# Fitting a nanobody to a carboxypeptidase regulatory-like domain

How does a binder grip a surface where greasy and charged groups sit side by side? Burying leucine and proline is favorable, but covering a neighboring carboxylate costs it water that new hydrogen bonds must replace. This was the problem posed by a carboxypeptidase regulatory-like domain-containing protein from Gemmataceae. Computation supplied every structure and decided whether each mutation helped, hurt or left binding unchanged; nothing was measured.

Target sequence: MSRRLGFLAVALCALACSSCGSSSGLYPVTGKVLFNGEPAVGATVTFVRKSSADPLKESTPQGVVAENGMFTLSGPGGDGAPAGEFVVLVEWKEGAGAKRGRAPALSAPDRLKKKYLDPNKPLLTATVEAKSNTLAPFELK

Starting nanobody: QVQLQESGGGLVQAGGSLRLSCAASGNLPSAFWLGWYRQAPGKEREFVAAINGGGNTKYADSVKGRFTISRDNAKNTVYLQMNSLKPEDTAVYYCASTGLEYWGQGTQVTVSS

Predicted starting complex, target first:
């Protein structure tokens, strides 16, 4: 529905386009995930608001760890995450990041033994600022 | 693409029990929350309960102690065990996933007094 606005409103004063790009309220977030010093290739990283009574309504931006260990966040509203405090959840299913690109089974166990999946007892946290974010690496054991 | 399908609704007497199921199809990350909202006639939709793949749960205050949410990660299915039902629990129950992007069709729960 709103795609019509992107098509029609582009021409008002050339610099007005800066407001349309930043109006999403999402800010770029990149980070890195290492397990015992090595890239956790194929791991899924999920950012969950630290304080929420209704987790179904909150944005939960996600990223998948690439071969170089890096991830970027995106979600339903676009790339990035809203500013705020987050618990960082990491799941690394057995078979994720396989060389042949096969997706892991839905029942595949988490190689991290669910250590980084408890949003009520978080081991990892992050702050997303209202700017471009490059987070310190998440060093997992 | 994820699709949600609810089942298990019905008519029950006050004090009785029902078990709702919500099966998620597609590649839903296990870290995502699955759960329920409900909407009674003339009222706004309200949060009921949710669970993630790690087993962490959240409940609305109105259902704590009576409802239990659980998840079968192998089937990507969540269950809502509803005990000690009251007429006030009468509503359409909707399964939802994180971000509200995906909703089920809803299942009617009617609790007679």
């Amino acid at each position: 529905m709103s795609r019509r606005l992107g098509f029609l409103a582009v021409a008002l004063c050339a610099l007005a386009c800066s407001s349309c790009g930043s109006s999403s309220g999402l800010y770029p977030v990149t980070g890195k995930v290492l397990f015992n010093g090595e890239p956790a290739v194929g791991a899924t990283v999920t950012f969950v608001r630290k304080s929420s009574a209704d987790p179904l309504k909150e944005s939960t931006p996600q990223g998948v760890v690439a071969e170089n260990g890096m991830f970027t966040l995106s979600g339903p509203g676009g790339d990035g995450a809203p500013a705020g405090e987050f618990v960082v959840l990491v799941e690394w299913k057995e078979g994720a990041g396989a060389k042949r690109g096969r997706a892991p089974a839905l029942s595949a166990p988490d190689r991290l033994k669910k250590k980084y999946l408890d949003p009520n007892k978080p081991l990892l946290t992050a702050t997303v600022e209202a700017k471009s974010n490059t987070l310190a690496p998440f060093e997992l054991k | 693409q994820v699709q949600l399908q609810e089942s298990g609704g019905g008519l029950v007497q006050a004090g009785g029990s029902l078990r709702l199921s919500c099966a998620a199809s597609g590649n839903l990350p296990s870290a995502f929350w699955l759960g329920w909202y409900r909407q009674a006639p003339g009222k706004e939709r309200e949060f009921v309960a949710a669970i993630n793949g790690g087993g962490n749960t959240k409940y609305a205050d109105s259902v704590k102690g009576r409802f239990t949410i659980s998840r079968d990660n192998a089937k990507n299915t969540v269950y809502l065990q509803m005990n000690s039902l009251k007429p006030e629990d009468t509503a359409v129950y909707y399964c939802a996933s994180t971000g509200l992007e995906y909703w089920g069709q809803g299942t009617q729960v009617t609790v007679s007094s």

Residues are numbered sequentially along each chain, without an antibody numbering scheme. In the starting model, the nanobody's framework and CDR3 met a short target helix, Pro55 to Lys57. CDR1 reached target Gln62 and Glu91, while CDR2 lay against the target loop from Leu117 to Pro119. Each step mutated the incumbent, the best design so far, and was compared with it.

## 1. p.Asn27Leu

Binder Asn27, in CDR1, only grazed target Leu106. The variant ranked lower and could not be placed reliably on the target. Pairing two leucines is chemically plausible, and the contacts did not explain the loss.

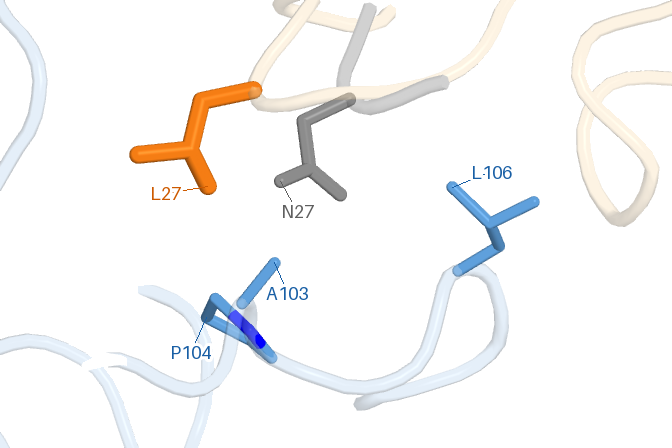
The p.Asn27Leu mutation near target Ala103, Pro104 and Leu106, with the old side chain gray, the new one orange and target residues blue. These views use one predicted model apiece and draw its polar contacts as dashes; the text counts only contacts that most of the models share.

## 2. p.Pro29His

Binder Pro29, also in CDR1, made marginal contact with target Gln62. Its replacement was predicted to be neutral, so the incumbent stayed. His29 rested on target Leu117 and binder Gly99 gained a backbone hydrogen bond with target Glu58, but binder Phe32 left target Gln62. These gains and losses may have cancelled.

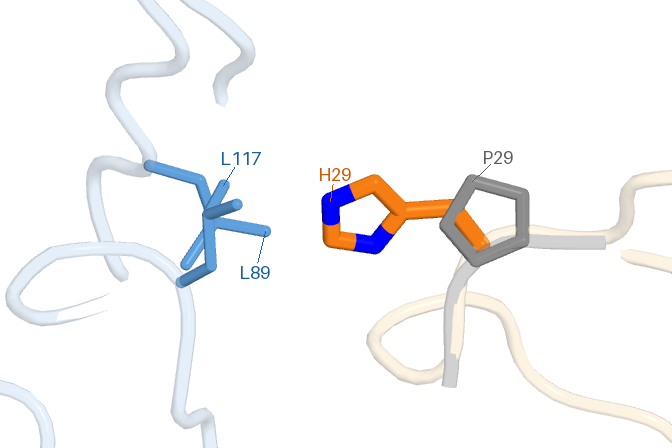
The p.Pro29His mutation with target Leu89 and Leu117, the old binder laid onto the new pose.

## 3. p.Trp33Ile

Binder Trp33, in CDR1, lay against target Pro55 and Pro119. The variant ranked about level with the incumbent and was not kept. Ile33 retained only Pro55, while binder Ala31 settled against target Thr46 and binder Asn52 hydrogen-bonded to target Asn120. A smaller hydrophobic residue apparently sufficed, perhaps because its neighbors compensated.

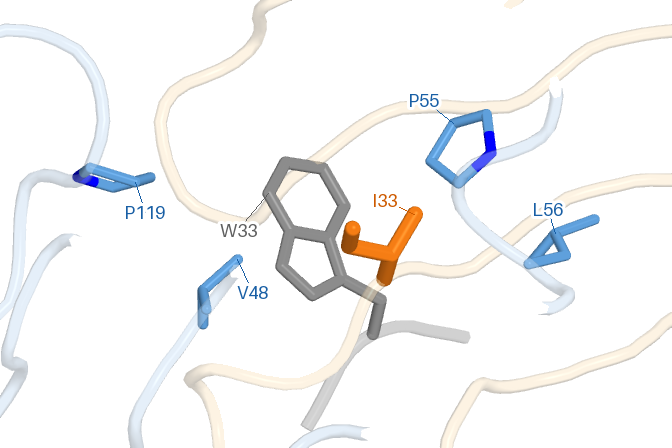
The p.Trp33Ile mutation among target Val48, Pro55, Leu56 and Pro119.

## 4. p.Ser30Lys + p.Asn56Trp

Binder Ser30, in CDR1, hydrogen-bonded to target Glu91. Binder Asn56, in CDR2, bonded to the backbone of target Leu117 and touched Asp118 and Pro119. The double mutant was predicted to bind worse, and its placement was uncertain. Both mutations put long or bulky side chains where compact polar ones had fitted, so either could have been responsible.

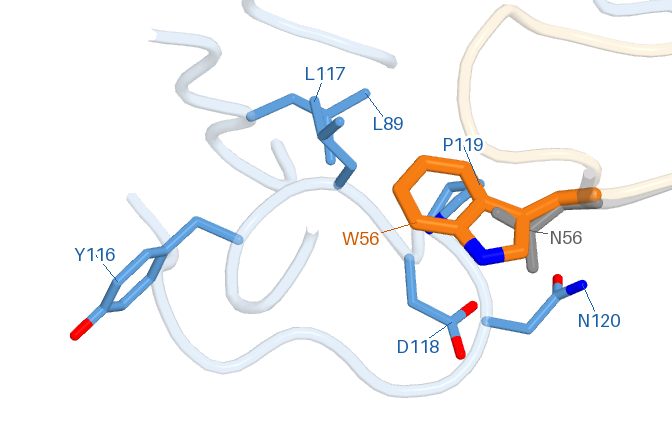
The p.Asn56Trp mutation beside target Leu117 to Asn120, the variant laid onto the earlier design's pose.

## 5. p.Leu100Phe

Binder Leu100, in CDR3, leaned on target Lys57 and shared a backbone hydrogen bond with target Leu56. Phenylalanine was inferior by the score, with no dependable binding geometry. A broad, rigid ring may have hindered the close approach that backbone pairing requires.

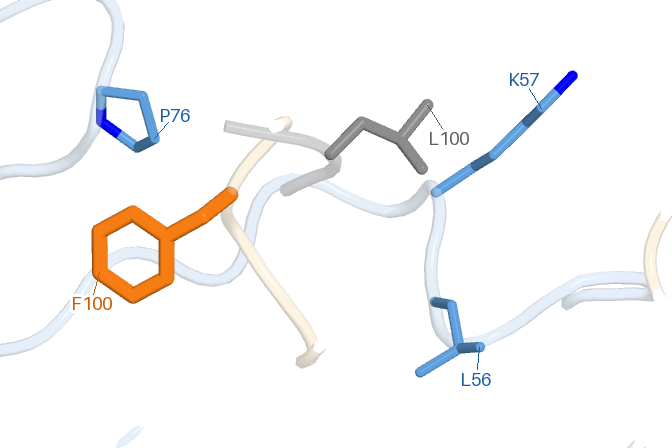
The p.Leu100Phe mutation near target Leu56, Lys57 and Pro76.

## 6. p.Ala31His

Binder Ala31, in CDR1, brushed target Thr46, Leu89 and Glu91. By the model, the histidine variant was less likely to bind, and no convincing complex emerged. Light contact need not mean spare room: the space over these strand residues may suit a methyl group better than a polar ring.

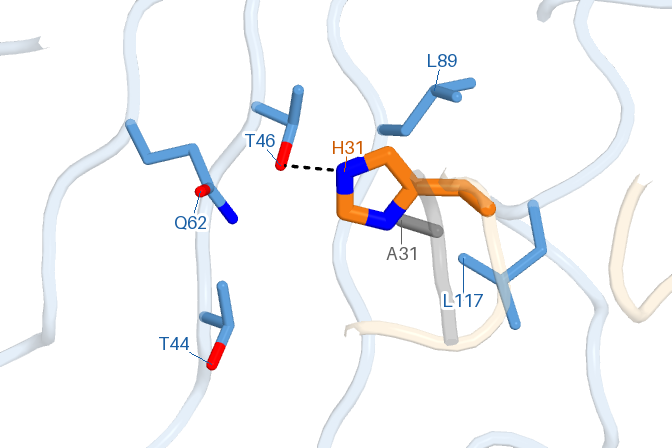
The p.Ala31His mutation facing target Thr44, Thr46, Gln62, Leu89 and Leu117.

## 7. p.Trp33Tyr + p.Gly54Ile

Binder Trp33 spanned target Pro55 and Pro119, while binder Gly54, in CDR2, scarcely reached target Leu117. The pair was predicted to be beneficial and became the incumbent. Tyr33 kept the Pro55 contact, Ile54 packed against Leu117, and binder Ala31 met target Thr46. Covering a leucine with a new hydrophobic side chain offered a plausible explanation, but neither mutation was tested alone.

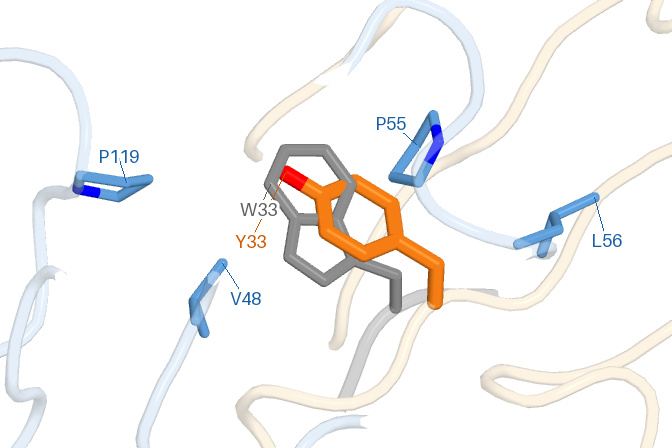
The p.Trp33Tyr mutation among target Val48, Pro55, Leu56 and Pro119.

## 8. p.Ile54Gly + p.Ser97Asn

Binder Ile54 now covered target Leu117, and binder Ser97, in CDR3, lightly touched target Leu56. This combination ranked lower and gave no trustworthy pose. Returning to glycine removed a hydrophobic side chain, while asparagine may have crowded the helix. With both changed, the value of Ile54 remained unresolved.

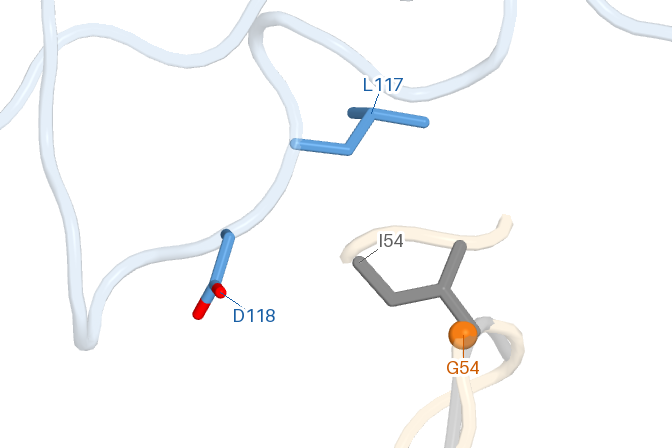
The p.Ile54Gly mutation beside target Leu117 and Asp118, the variant laid onto the earlier design's pose.

## 9. p.Asn56Ser

In the incumbent, binder Asn56 rested on target Pro119 without its original hydrogen bond. Serine was predicted to bind better and was carried forward. Ser56 preserved the proline contact and added a hydrogen bond to target Asp118. Its short side chain probably placed a hydroxyl where the aspartate could use it, consistent with the poor showing of the earlier variant containing tryptophan here.

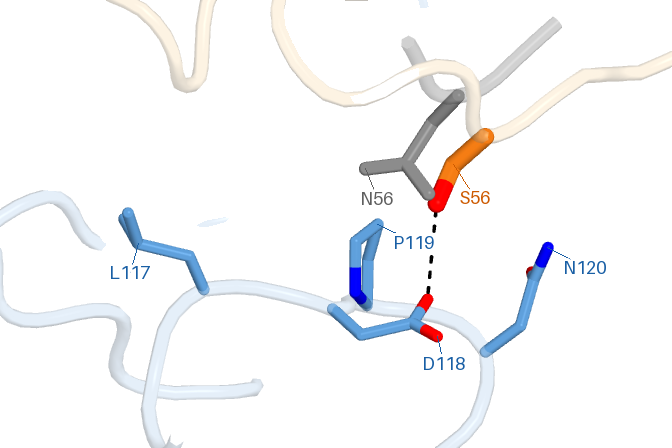
The p.Asn56Ser mutation against target Leu117, Asp118, Pro119 and Asn120.

## 10. p.Lys58Arg + p.Ala96Ile

Binder Lys58, in CDR2, hydrogen-bonded to the backbone of target Ser52 and lay along Pro55. Binder Ala96, in CDR3, just reached target Leu56. The variant was far inferior by the score, and the model could not settle on a pose. Arginine keeps the charge but alters hydrogen-bond geometry, and isoleucine adds branched bulk near the helix; either might have spoiled the fit.

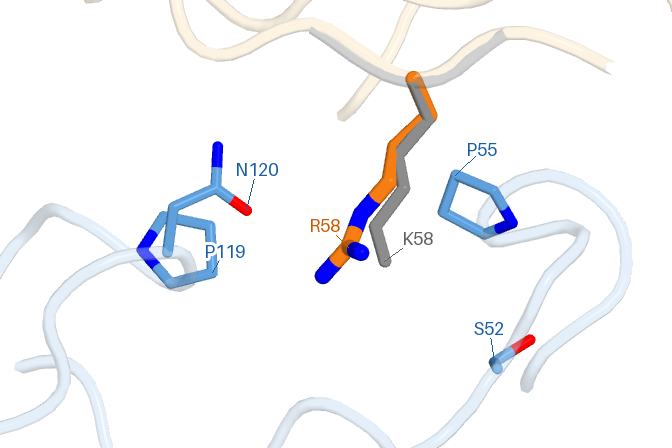
The p.Lys58Arg mutation near target Ser52, Pro55, Pro119 and Asn120, the variant laid onto the earlier design's pose.

## 11. p.Ser30Gly

Binder Ser30 still formed its hydrogen bond to target Glu91. Removing the side chain was predicted to be deleterious. Gly30 bonded to Glu91 through its backbone, so the partner was retained. The cost may have come from losing the hydroxyl or from making the loop more flexible.

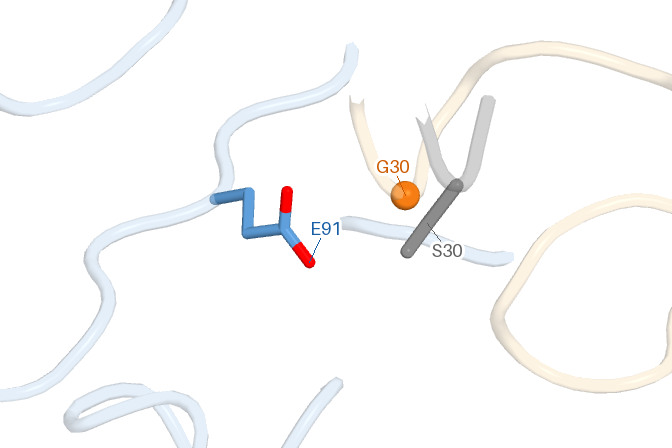
The p.Ser30Gly mutation opposite target Glu91.

## 12. p.Ser30Asn + p.Thr98Leu

Binder Ser30 engaged target Glu91, and binder Thr98, in CDR3, sat against target Thr60. Together the mutations made binding much less likely, by the model, and left the complex poorly defined. Asparagine may have overshot the glutamate, or leucine crowded the threonine. Every variant lacking Ser30 had ranked lower, although only glycine isolated that position.

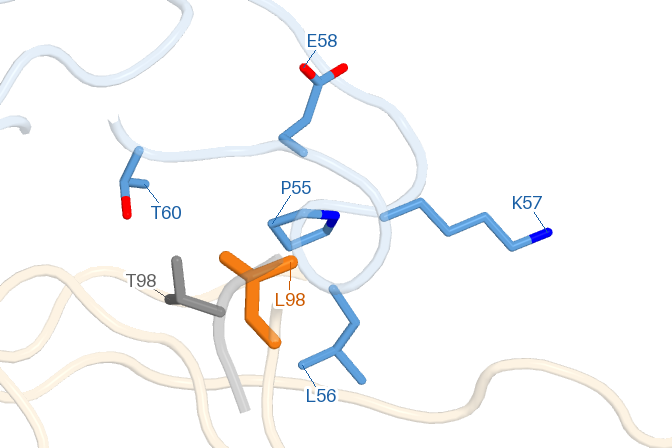
The p.Thr98Leu mutation near target Pro55, Leu56, Lys57, Glu58 and Thr60.

## 13. p.Tyr33Ser + p.Ala96Gly

Binder Tyr33 packed against target Pro55, and binder Ala96 skimmed target Leu56. The variant ranked far lower and adopted a different pose. Ser33 only grazed target Pro55 and Glu58, and Gly96 had no lasting target contact. Shrinking both residues probably removed support around the helix, though their contributions could not be separated.

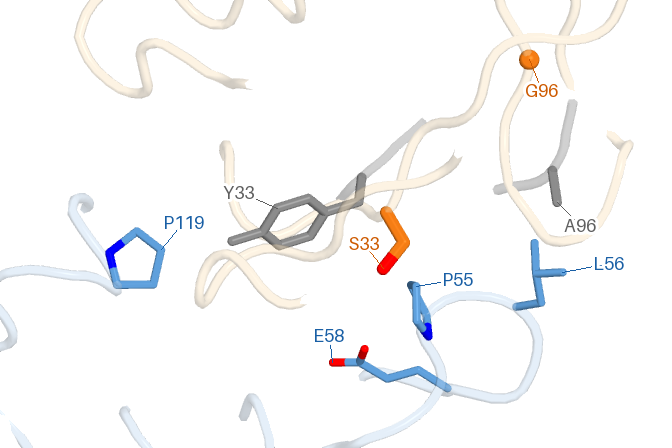
The p.Tyr33Ser + p.Ala96Gly mutations with target Pro55, Leu56, Glu58 and Pro119.

## 14. p.Phe32Leu

Binder Phe32, in CDR1, lay against target Gln62. The leucine variant was predicted to bind worse. Leu32 nevertheless touched both target Thr60 and Gln62, so the contacts alone did not account for the decline. A flat ring may fit the glutamine better or help hold CDR1 in shape.

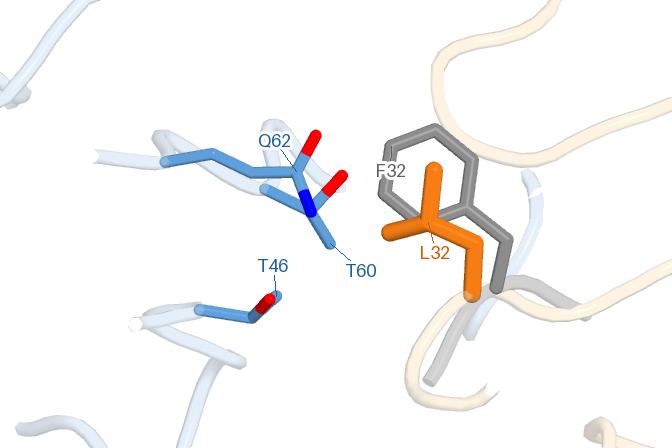
The p.Phe32Leu mutation near target Thr46, Thr60 and Gln62.

## 15. p.Asn52Thr

Binder Asn52, in CDR2, made only glancing contact with target Leu117 and Pro119. Threonine proved far superior by the score, and the variant became the incumbent. Thr52 packed against Pro119. Its compact, methyl-bearing side chain probably suited the nonpolar ring better than an amide did, although this modest contact change may not explain the whole gain.

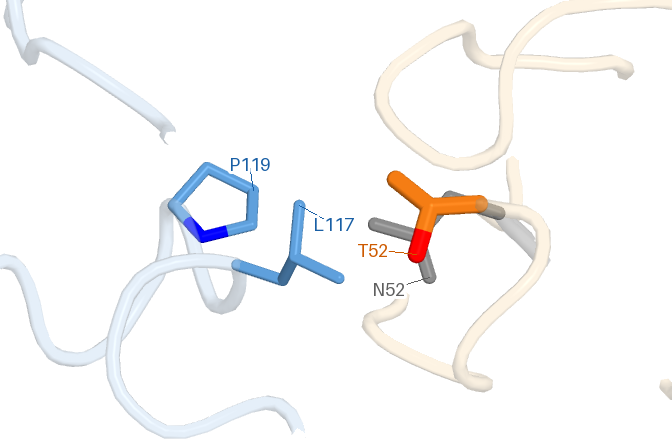
The p.Asn52Thr mutation beside target Leu117 and Pro119.

## 16. p.Tyr33Leu + p.Gly99His

Binder Tyr33 now touched both target Pro55 and Pro119. Binder Gly99, in CDR3, made backbone hydrogen bonds with target Leu56 and Glu58. The pair was predicted to be strongly deleterious and yielded no credible arrangement. Since isoleucine had been tolerated at position 33 in an earlier background, suspicion fell on histidine obstructing the backbone pairing, but leucine could not be cleared.

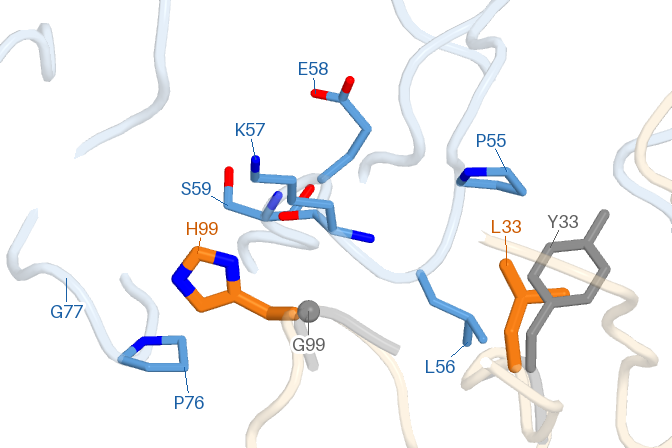
The p.Tyr33Leu + p.Gly99His mutations near target Pro55 to Ser59, Pro76 and Gly77.

## 17. p.Tyr33Asp

Binder Tyr33 again started in contact with target Pro55 and Pro119. With aspartate, the design was predicted to bind far worse and could not be positioned with confidence. A short, charged side chain would cover the prolines poorly and be costly to strip of water.

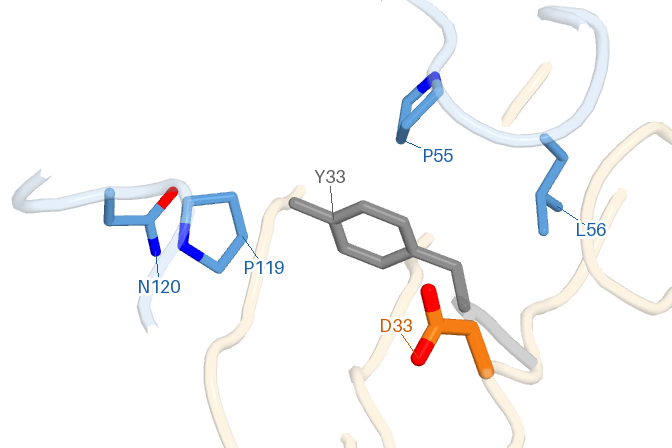
The p.Tyr33Asp mutation near target Pro55, Leu56, Pro119 and Asn120, the variant laid onto the earlier design's pose.

## What this target wants

The best design came from step 15 and carried p.Trp33Tyr + p.Asn52Thr + p.Gly54Ile + p.Asn56Ser. It ranked far higher than the starting nanobody, with a confidently predicted interface.

Final nanobody: QVQLQESGGGLVQAGGSLRLSCAASGNLPSAFYLGWYRQAPGKEREFVAAITGIGSTKYADSVKGRFTISRDNAKNTVYLQMNSLKPEDTAVYYCASTGLEYWGQGTQVTVSS

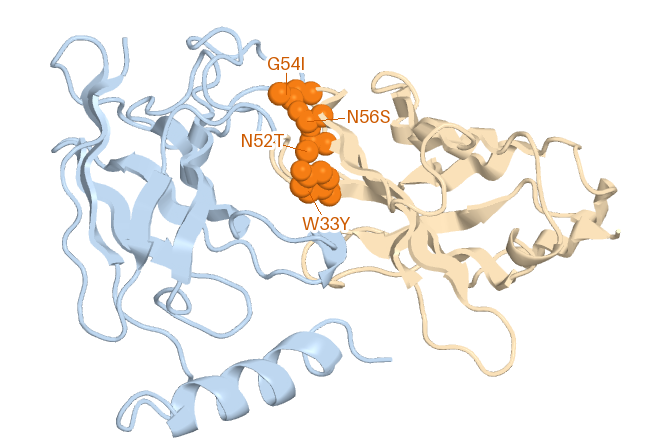
The whole final complex, with the target pale blue, the binder pale orange and side chains that differ from the start as orange spheres.

The predictions favored close, largely nonpolar packing around the target helix. Binder Tyr37, Phe47 and Ala50, none of them mutated, met target Leu56, and Tyr37 also hydrogen-bonded to target Asp54. Binder Gly99 and Leu100 paired with the target backbone, Thr98 met target Thr60, and Lys58 bonded to the backbone of target Ser52. Binder position 33 appeared to need a substantial aromatic or hydrophobic side chain against target Pro55.

The gains all involved CDR2. The model preferred compact binder Thr52 against target Pro119 and a small hydroxyl, Ser56, for target Asp118. Binder Ile54 ended up covering target Lys114, Leu117 and Asp118, though its benefit was never separated from that of Tyr33. In CDR1, the predictions favored keeping Asn27 by target Leu106, Ser30 for target Glu91, small Ala31 over target Thr46 and Leu89, and aromatic Phe32 against target Gln62.

They disfavored a negative charge at binder position 33 and rings at 31 or 100. Added bulk at 96 to 99 also looked unpromising, although that evidence came only from paired mutations.